Substitutions in a nanobody directed at the HscB homolog of Aliivibrio salmonicida

The target is the co-chaperone protein HscB homolog from Aliivibrio salmonicida. Its site comprises a polar loop and an adjoining helical surface, where hydrophobic residues are bordered by charged ones.

Target sequence: MNHFELFGLPNQFELDGGLLSAQFLELQKRFHPDNFATSSERDRLLSVQKAAQINDAYQTLKNPVTRAEYILSEQGHDIRGEQTTMQDPMFLMQQMELREDLEDLLSSSDPESALFDFSENVSAMRKTQLAELKQQLESELWQEAAQSVRKLKFIDKLNQEVEKLEDKLLG

Starting binder, a 121-residue nanobody (VHH): QVQLQESGGGLVQPGGSLRLSCAASGFISDGDILSWVRQAPGEGREWVSSIYWSSGRKYYADSVKGRFTIARDNVKNTLYLLMDSLKSDDTAVYYCARFVATQDGHITMYWGQGTQVTVSS

Structure prediction before any mutation:
């Protein structure tokens, strides 16, 4: 039983986040320790293992990047935990230039406005890359999808740096 | 860490050829990507070509495909760029660069000093 089947969801990249959350809550209630207080030691242990499975599956599916990694691994393209090389050196150079730009914007005449514009640019980049990923997975372009997932990790790391600077600027 | 030193630049006529070398001192990891990046006067940096050090997989910018060849010598820790059919538009300082990228999305880039290539009649 895969993660999608566990939650009664279609086996596809696009999913209803509200439905996922509702199914997760229902399964959490069903496997709550109180329901097994009088069960055998074996059944209590199995319920703990099931609860861990439910939580792991939810954490995997709620994030579109880890969801895509999971779909790829089910298709034999496991990219997790391995240093599979980024096959787009131009993208890596772009990411490096964006990080340099981010460092420099605090020296601009209006750093709050510059940071807002930069953040909107990163958000737009993320949306574009997610749309490409969705299309690649739907078209069963597994190698291209794996590269899109890798790109999203760099974009999400860049966004974390934006958030750090927002905190620093406002703190 | 790894230091990069380019050589082989010079003045050449259009249609000519040059071979650039980049000597790397220090350890190059299996996941490292070695690259050529060029910068013409008053312009931004332009990625030219990359080679994945361990696998030998090669990538080229569209502007140089079919004219330039990237190569490596793992024994000498040396990166090469063989440039054929040079055009005036190829005039630039050529940098050797090493990309180190982690799975969590962190990027570090190390640069050489650059070598001038001038294509002029």
């Amino acid at each position: 039983m895969n993660h999608f089947e566990l939650f009664g969801l279609p086996n596809q990249f696009e999913l209803d986040g509200g439905l996922l959350s509702a199914q997760f809550l229902e399964l959490q209630k069903r496997f709550h320790p109180d329901n097994f207080a009088t069960s055998s030691e074996r059944d209590r242990l199995l319920s703990v293992q099931k609860a861990a499975q439910i939580n792991d599956a939810y954490q995997t599916l709620k994030n579109p990047v880890t969801r895509a990694e999971y779909i790829l691994s089910e298709q034999g393209h496991d990219i997790r935990g391995e240093q599979t090389t980024m096959q787009d050196p131009m993208f890596l150079m772009q990411q490096m230039e964006l990080r340099e730009d981010l460092e420099d914007l605090l020296s601009s005449s209006d750093p709050e406005s510059a940071l807002f514009d930069f953040s909107e640019n990163v958000s737009a980049m993320r949306k574009t890359q997610l749309a490409e990923l969705k299309q690649q997975l739907e078209s069963e372009l597994w190698q291209e999808a794996a590269q899109s997932v890798r790109k999203l990790k760099f974009i999400d790391k860049l966004n974390q740096e934006v958030e750090k600077l927002e905190d620093k600027l406002l703190g | 860490q790894v230091q990069l030193q380019e050589s082989g630049g010079g003045l050449v006529q259009p249609g000519g050829s040059l071979r650039l070398s980049c000597a790397a001192s220090g350890f190059i990891s299996d996941g490292d990507i070695l690259s050529w990046v060029r910068q013409a006067p008053g312009e931004g940096r332009e990625w030219v070509s990359s080679i994945y050090w361990s696998s030998g997989r090669k990538y080229y910018a569209d502007s140089v495909k079919g004219r330039f060849t990237i190569a490596r010598d793992n024994v000498k820790n040396t990166l090469y760029l063989l440039m054929d059919s040079l055009k005036s538009d190829d005039t630039a300082v050529y940098y050797c660069a090493r990309f180190v990228a982690t799975q969590d999305g962190h990027i570090t880039m190390y640069w050489g000093q650059g070598t001038q290539v001038t294509v002029s009649s």

Numbering is sequential along each chain, not by an antibody scheme. Initially, the binder's CDR2 lies against the target's loop and Pro89, its framework meets target Met90 and Met93, and its CDR3 covers target Leu92, Met96 and Phe154. All structures and outcomes are computed, not measured, with each predicted complex judged at its interface. Each round is compared with the working design, the best variant up to that point.

Round 1. For Tyr52Gln in CDR2, the model predicts essentially unaltered binding. Glutamine keeps the tyrosine's contact with target Thr85 but loses its hydrogen bond to the target's Met86 backbone. New hydrogen bonds from binder Arg57 and Gln103 may compensate. The substitution is not kept.

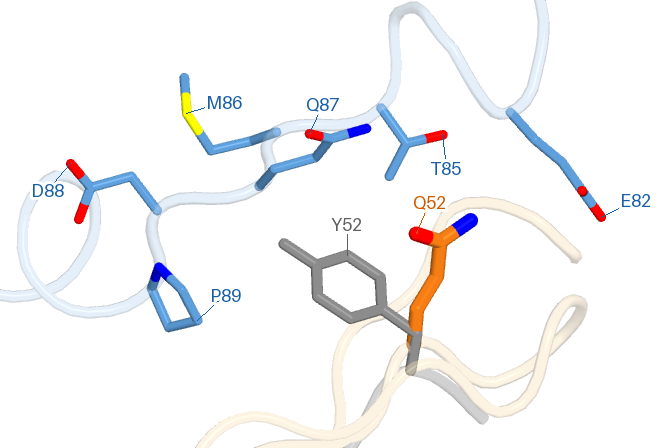
Tyr52Gln, with the old side chain gray, the new one orange, and target residues including Thr85, Met86 and Gln87 blue. The close-ups each come from a single predicted structure, whose polar contacts are dashed; the discussion ignores those that don't recur across predictions.

Round 2. The Arg57His variant, in CDR2, is predicted to bind about as well as the working design. Arginine only grazes target Gln87, and histidine has no persistent contact, suggesting a peripheral position. Arg57 stays.

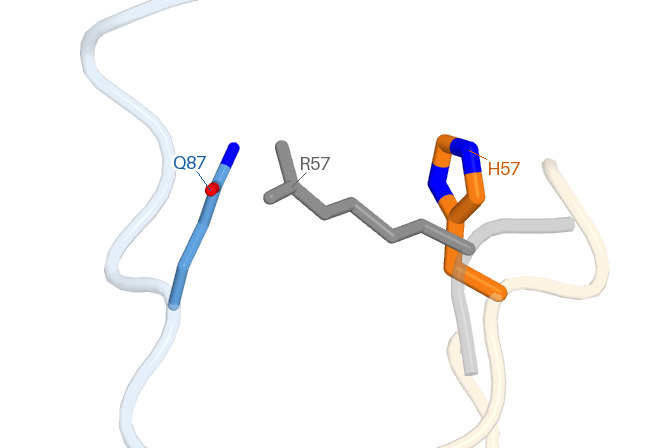
Arg57His with target Gln87.

Round 3. Ile107Trp in CDR3 is modelled here, and it appears to impair binding severely. Isoleucine nestles among target Leu92, Gln95, Met96 and Phe154, whereas the tryptophan variant cannot be placed reliably on the target. The indole is probably too bulky for this space, and Ile107 stays.

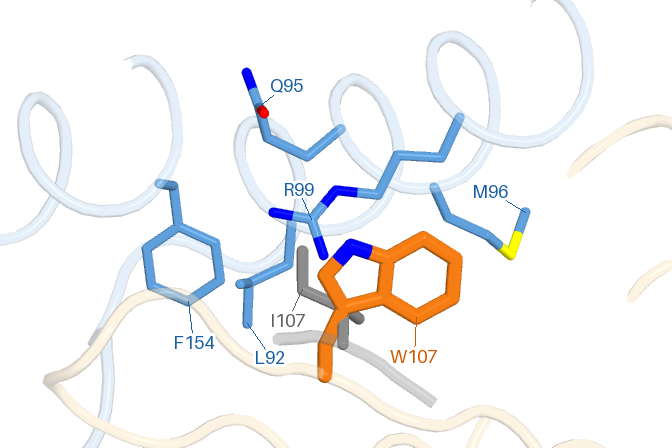
Ile107Trp with target Leu92, Gln95, Met96, Arg99 and Phe154.

Round 4. For Tyr59Asn in CDR2, the model predicts impaired binding. Tyrosine rests against target Gln87 and Pro89, while the shorter asparagine scarcely reaches Pro89. Aromatic rings stack well against proline, so losing that surface may explain the decline. Tyr59 is retained.

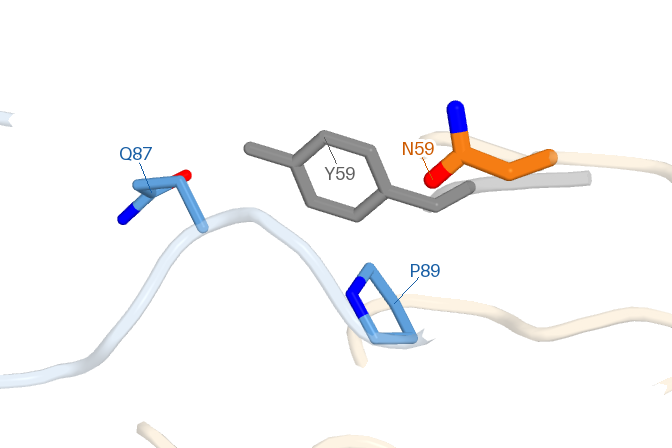
Tyr59Asn with target Gln87 and Pro89.

Round 5. The Gln103Arg variant, in CDR3, is predicted to be a weaker binder than the working design. Glutamine hydrogen-bonds to the target backbone at Ile79 and Glu82 and touches Gly81; arginine instead lies against target Arg80 and bonds to its backbone. Binder Tyr59 loses its packing, and binder Gly105 its bond to target Arg99. The long, positive side chain may thus unsettle the wider interface, and it is not kept.

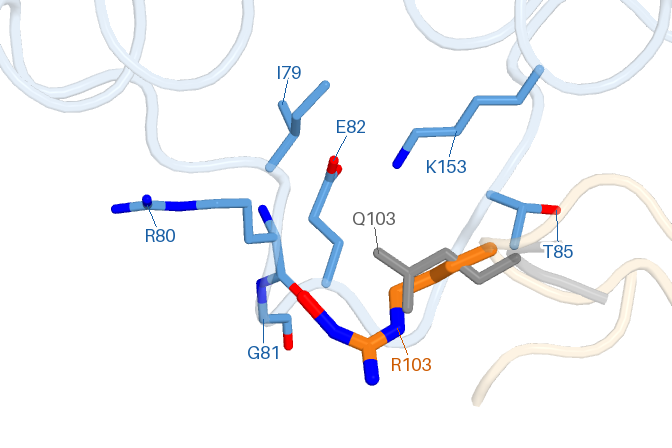
Gln103Arg with target Ile79, Arg80, Gly81 and Glu82.

Round 6. Tyr59His, as modelled, appears to impair binding. Histidine preserves contact with target Pro89 but not Gln87. Taken with the asparagine result, this suggests that smaller, more polar side chains cannot replace the tyrosine, which stays.

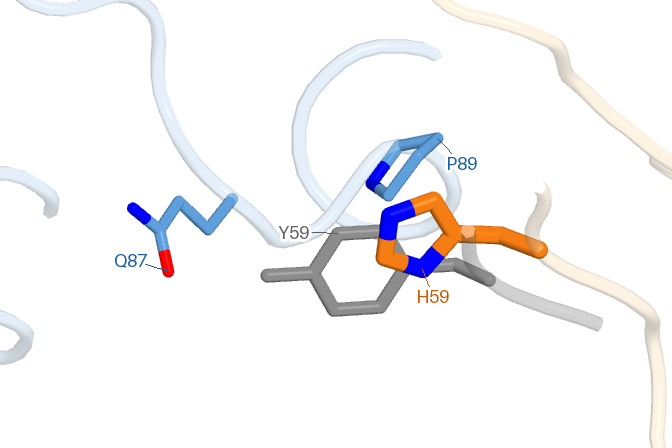
Tyr59His with target Gln87 and Pro89.

Round 7. For His106Asp and Ile107Leu together in CDR3, the model predicts improved binding. Histidine only brushes target Phe154 and Lys157, whereas aspartate forms a salt bridge with that lysine. Leucine meets the same largely hydrophobic target residues as isoleucine. Charge pairing or a better aliphatic fit could be responsible, and this round cannot separate them. Both substitutions enter the working design.

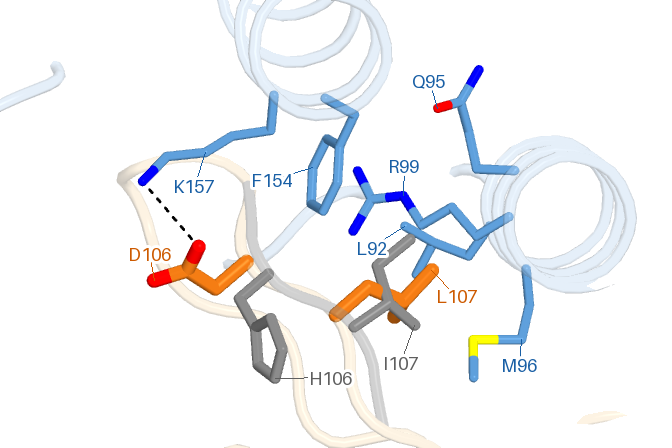
His106Asp and Ile107Leu with target Leu92, Gln95, Met96, Phe154 and Lys157.

Round 8. The Ser50Tyr variant, in CDR2, is predicted to be a far weaker binder than the working design. Serine sits against target Pro89; tyrosine meets target Met93 and Met96 instead, and the binder shifts. Framework Trp47 loses target Pro89 and Met90, and framework Val37 loses Met93. The original arrangement seems to have no room for a ring, and Ser50 stays.

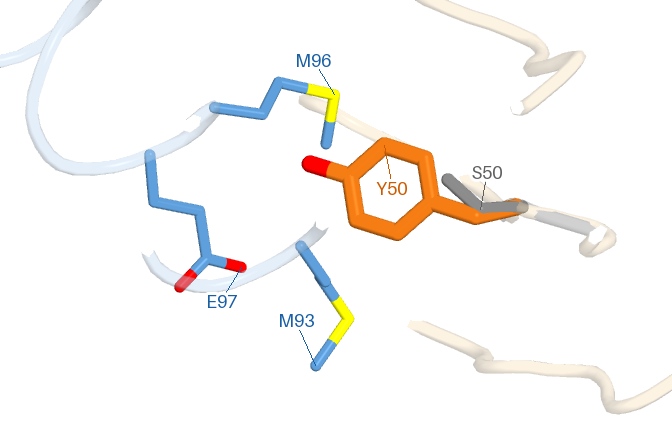
Ser50Tyr, with the old binder overlaid on the new pose, beside target Met93, Met96 and Glu97.

Round 9. Asp106Ser is modelled here, and it appears to leave binding largely unaffected. Serine gives up the salt bridge to target Lys157, but binder Asp104 takes it over, which may mask the loss. Asp106 is retained.

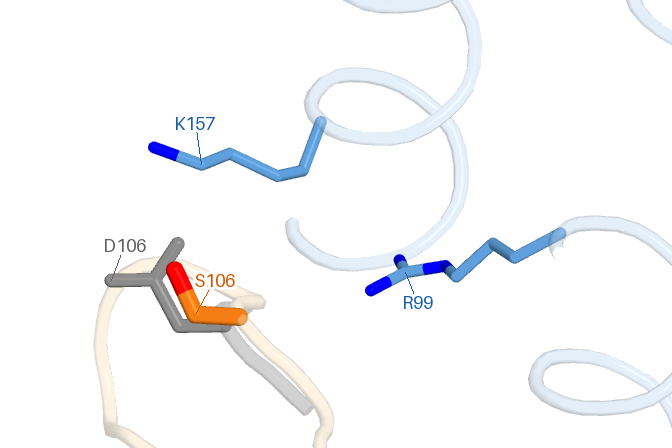
Asp106Ser with target Arg99 and Lys157.

Round 10. For Gly105Trp in CDR3, the model predicts impaired binding. The backbone hydrogen bond to target Arg99 persists, and the indole adds contacts with target Ile79, Gln83, Arg150, Lys153, Phe154 and Lys157. However, binder Trp47, Leu107 and Met109 lose target Met90, Met96 and Met93, respectively. The added surface apparently fails to repay this loss of central packing, and Gly105 stays.

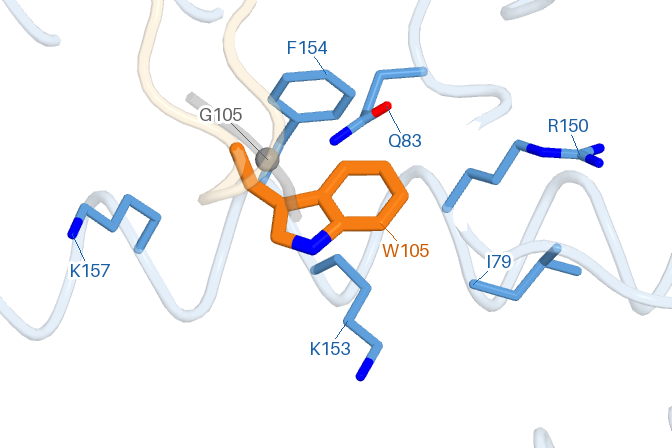
Gly105Trp with target Ile79, Gln83, Arg150, Lys153, Phe154 and Lys157.

Round 11. The Ser50Val variant is predicted to bind more weakly than the working design. Valine contacts target Met93 in place of Pro89, and binder Trp47 and Val37 lose the same partners as with tyrosine. Even a modest increase in bulk at this position seems to displace the framework. Ser50 is retained.

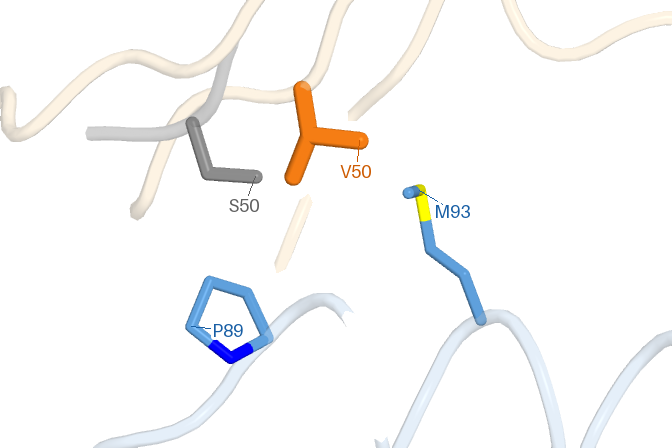
Ser50Val with target Pro89 and Met93.

Round 12. Met109Ala in CDR3, as modelled, appears to enhance binding. Methionine touches target Met93 and Met96, while alanine keeps only Met96. Elsewhere, binder Tyr59 gains a hydrogen bond to target Gln87, and binder Phe99 loses target Leu92. The local contacts do not explain the gain, although a small side chain may let the surfaces settle more easily. Ala109 is carried forward.

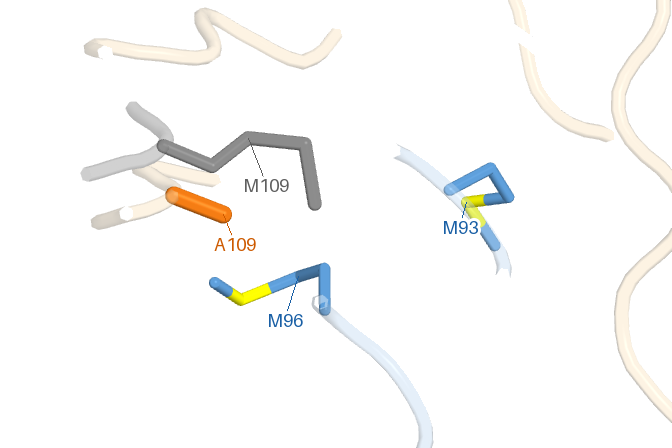
Met109Ala with target Met93 and Met96.

Round 13. For Ile33Val in CDR1 with Val100Asn in CDR3, the model predicts essentially unaltered binding. Binder residue 33 skims target Leu92 in either form, and also Pro89 as valine, while binder residue 100 makes no lasting contact before or after. Both seem marginal to the interface, and neither substitution is kept.

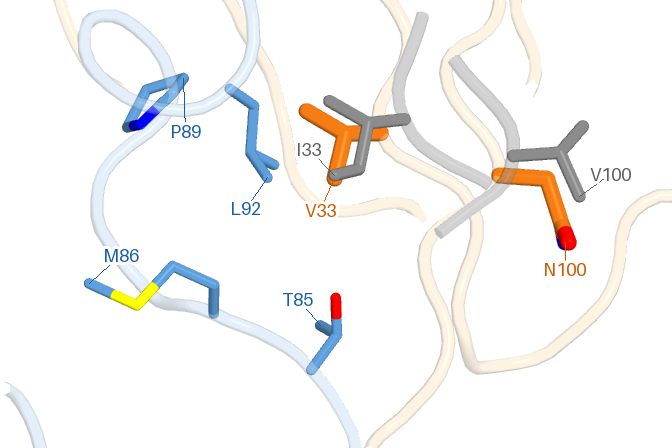
Ile33Val and Val100Asn with target Thr85, Met86, Pro89 and Leu92.

Round 14. The Asp106Gln variant is predicted to be much like the working design in binding. Neutral glutamine lies against target Lys157 without a salt bridge, and binder Asp104 again supplies one. As with serine, a neighbouring acid appears sufficient. Asp106 stays.

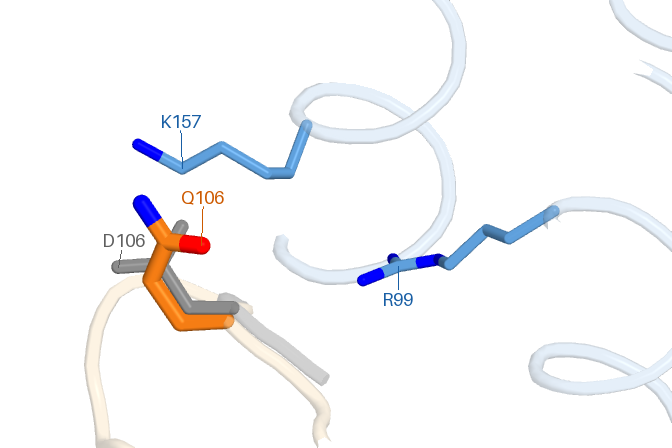
Asp106Gln with target Arg99 and Lys157.

Round 15. Arg57Ala is modelled here, and it appears to leave binding about the same. Both side chains make only glancing contact with target Gln87. As the histidine result also suggests, neither length nor charge seems necessary at this position. The working design is unchanged.

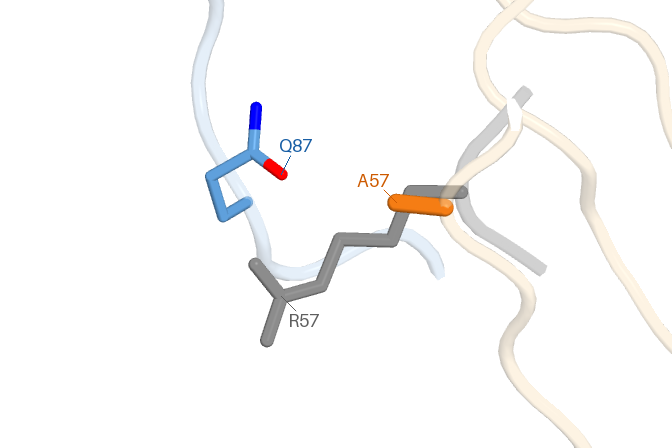
Arg57Ala with target Gln87.

Round 16. For Tyr52Asn, the model predicts little change in binding. In the working design, tyrosine now contacts target Met86 and Pro89 and bonds to the Met86 backbone, whereas asparagine merely grazes target Thr85. The contacts do not readily explain this tolerance, though binder Ile33 gains contact with Pro89. Tyr52 is retained.

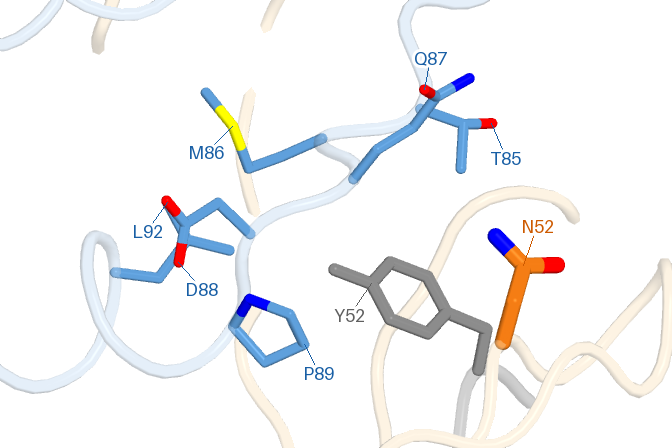
Tyr52Asn with target Thr85, Met86, Gln87 and Pro89.

Round 17. The Gln103Thr variant is predicted to be a stronger binder than the working design. Threonine trades glutamine's hydrogen bond to the target's Glu82 backbone for close contact with Glu82 and Gln83, and binder Asp104 gains a salt bridge to target Lys157. Unlike the long arginine, a compact side chain may seat CDR3 more comfortably beside the target's loop. Thr103 is adopted.

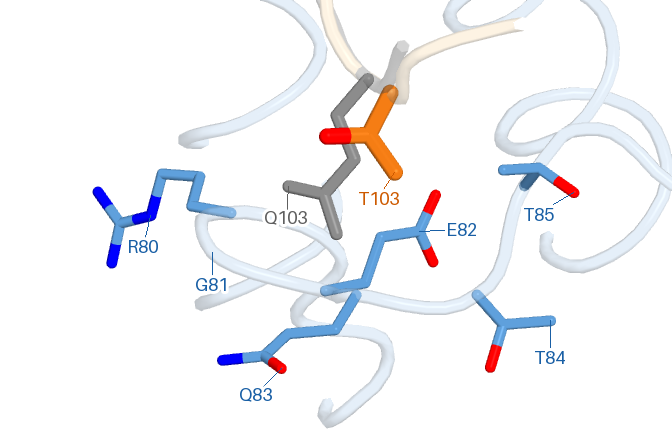
Gln103Thr with the target loop from Arg80 to Thr85.

The best design overall is that of round 17, carrying Gln103Thr, His106Asp, Ile107Leu and Met109Ala, all in CDR3. Its predicted binding is far better than that of the starting binder, and its interface is modelled with confidence.

Final sequence: QVQLQESGGGLVQPGGSLRLSCAASGFISDGDILSWVRQAPGEGREWVSSIYWSSGRKYYADSVKGRFTIARDNVKNTLYLLMDSLKSDDTAVYYCARFVATTDGDLTAYWGQGTQVTVSS

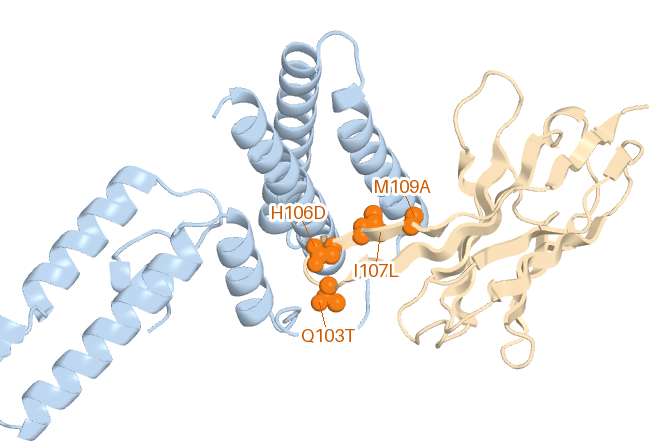
The final complex, with the target pale blue, the binder pale orange, and side chains that differ from the start as orange spheres.

Against this target, the predictions favor a closely fitted hydrophobic centre. Binder Val37, Trp47, Phe99 and Trp111 gather around target Met93, while binder Ala101 and Leu107 cover target Leu92 and Phe154. Position 107 suits a medium aliphatic side chain, and position 109, beside target Met96, does better with alanine than methionine. Around target Pro89, the preferred binder residues are a small serine at 50 and a tyrosine at 59.

At the edges, the predictions favor a compact threonine at binder position 103, against the target's loop, and an acid at 104 or 106 facing target Lys157. Framework Arg45 pairs with target Glu97 and Glu100, although no round tests it. Binder positions 33, 52, 57 and 100 tolerate the substitutions tried. The changes to avoid are added bulk at 50, tryptophan at 105 or 107, arginine at 103 and smaller polar residues at 59. New contacts appear to be a poor trade when they disturb the packing on the target's methionine-rich helix.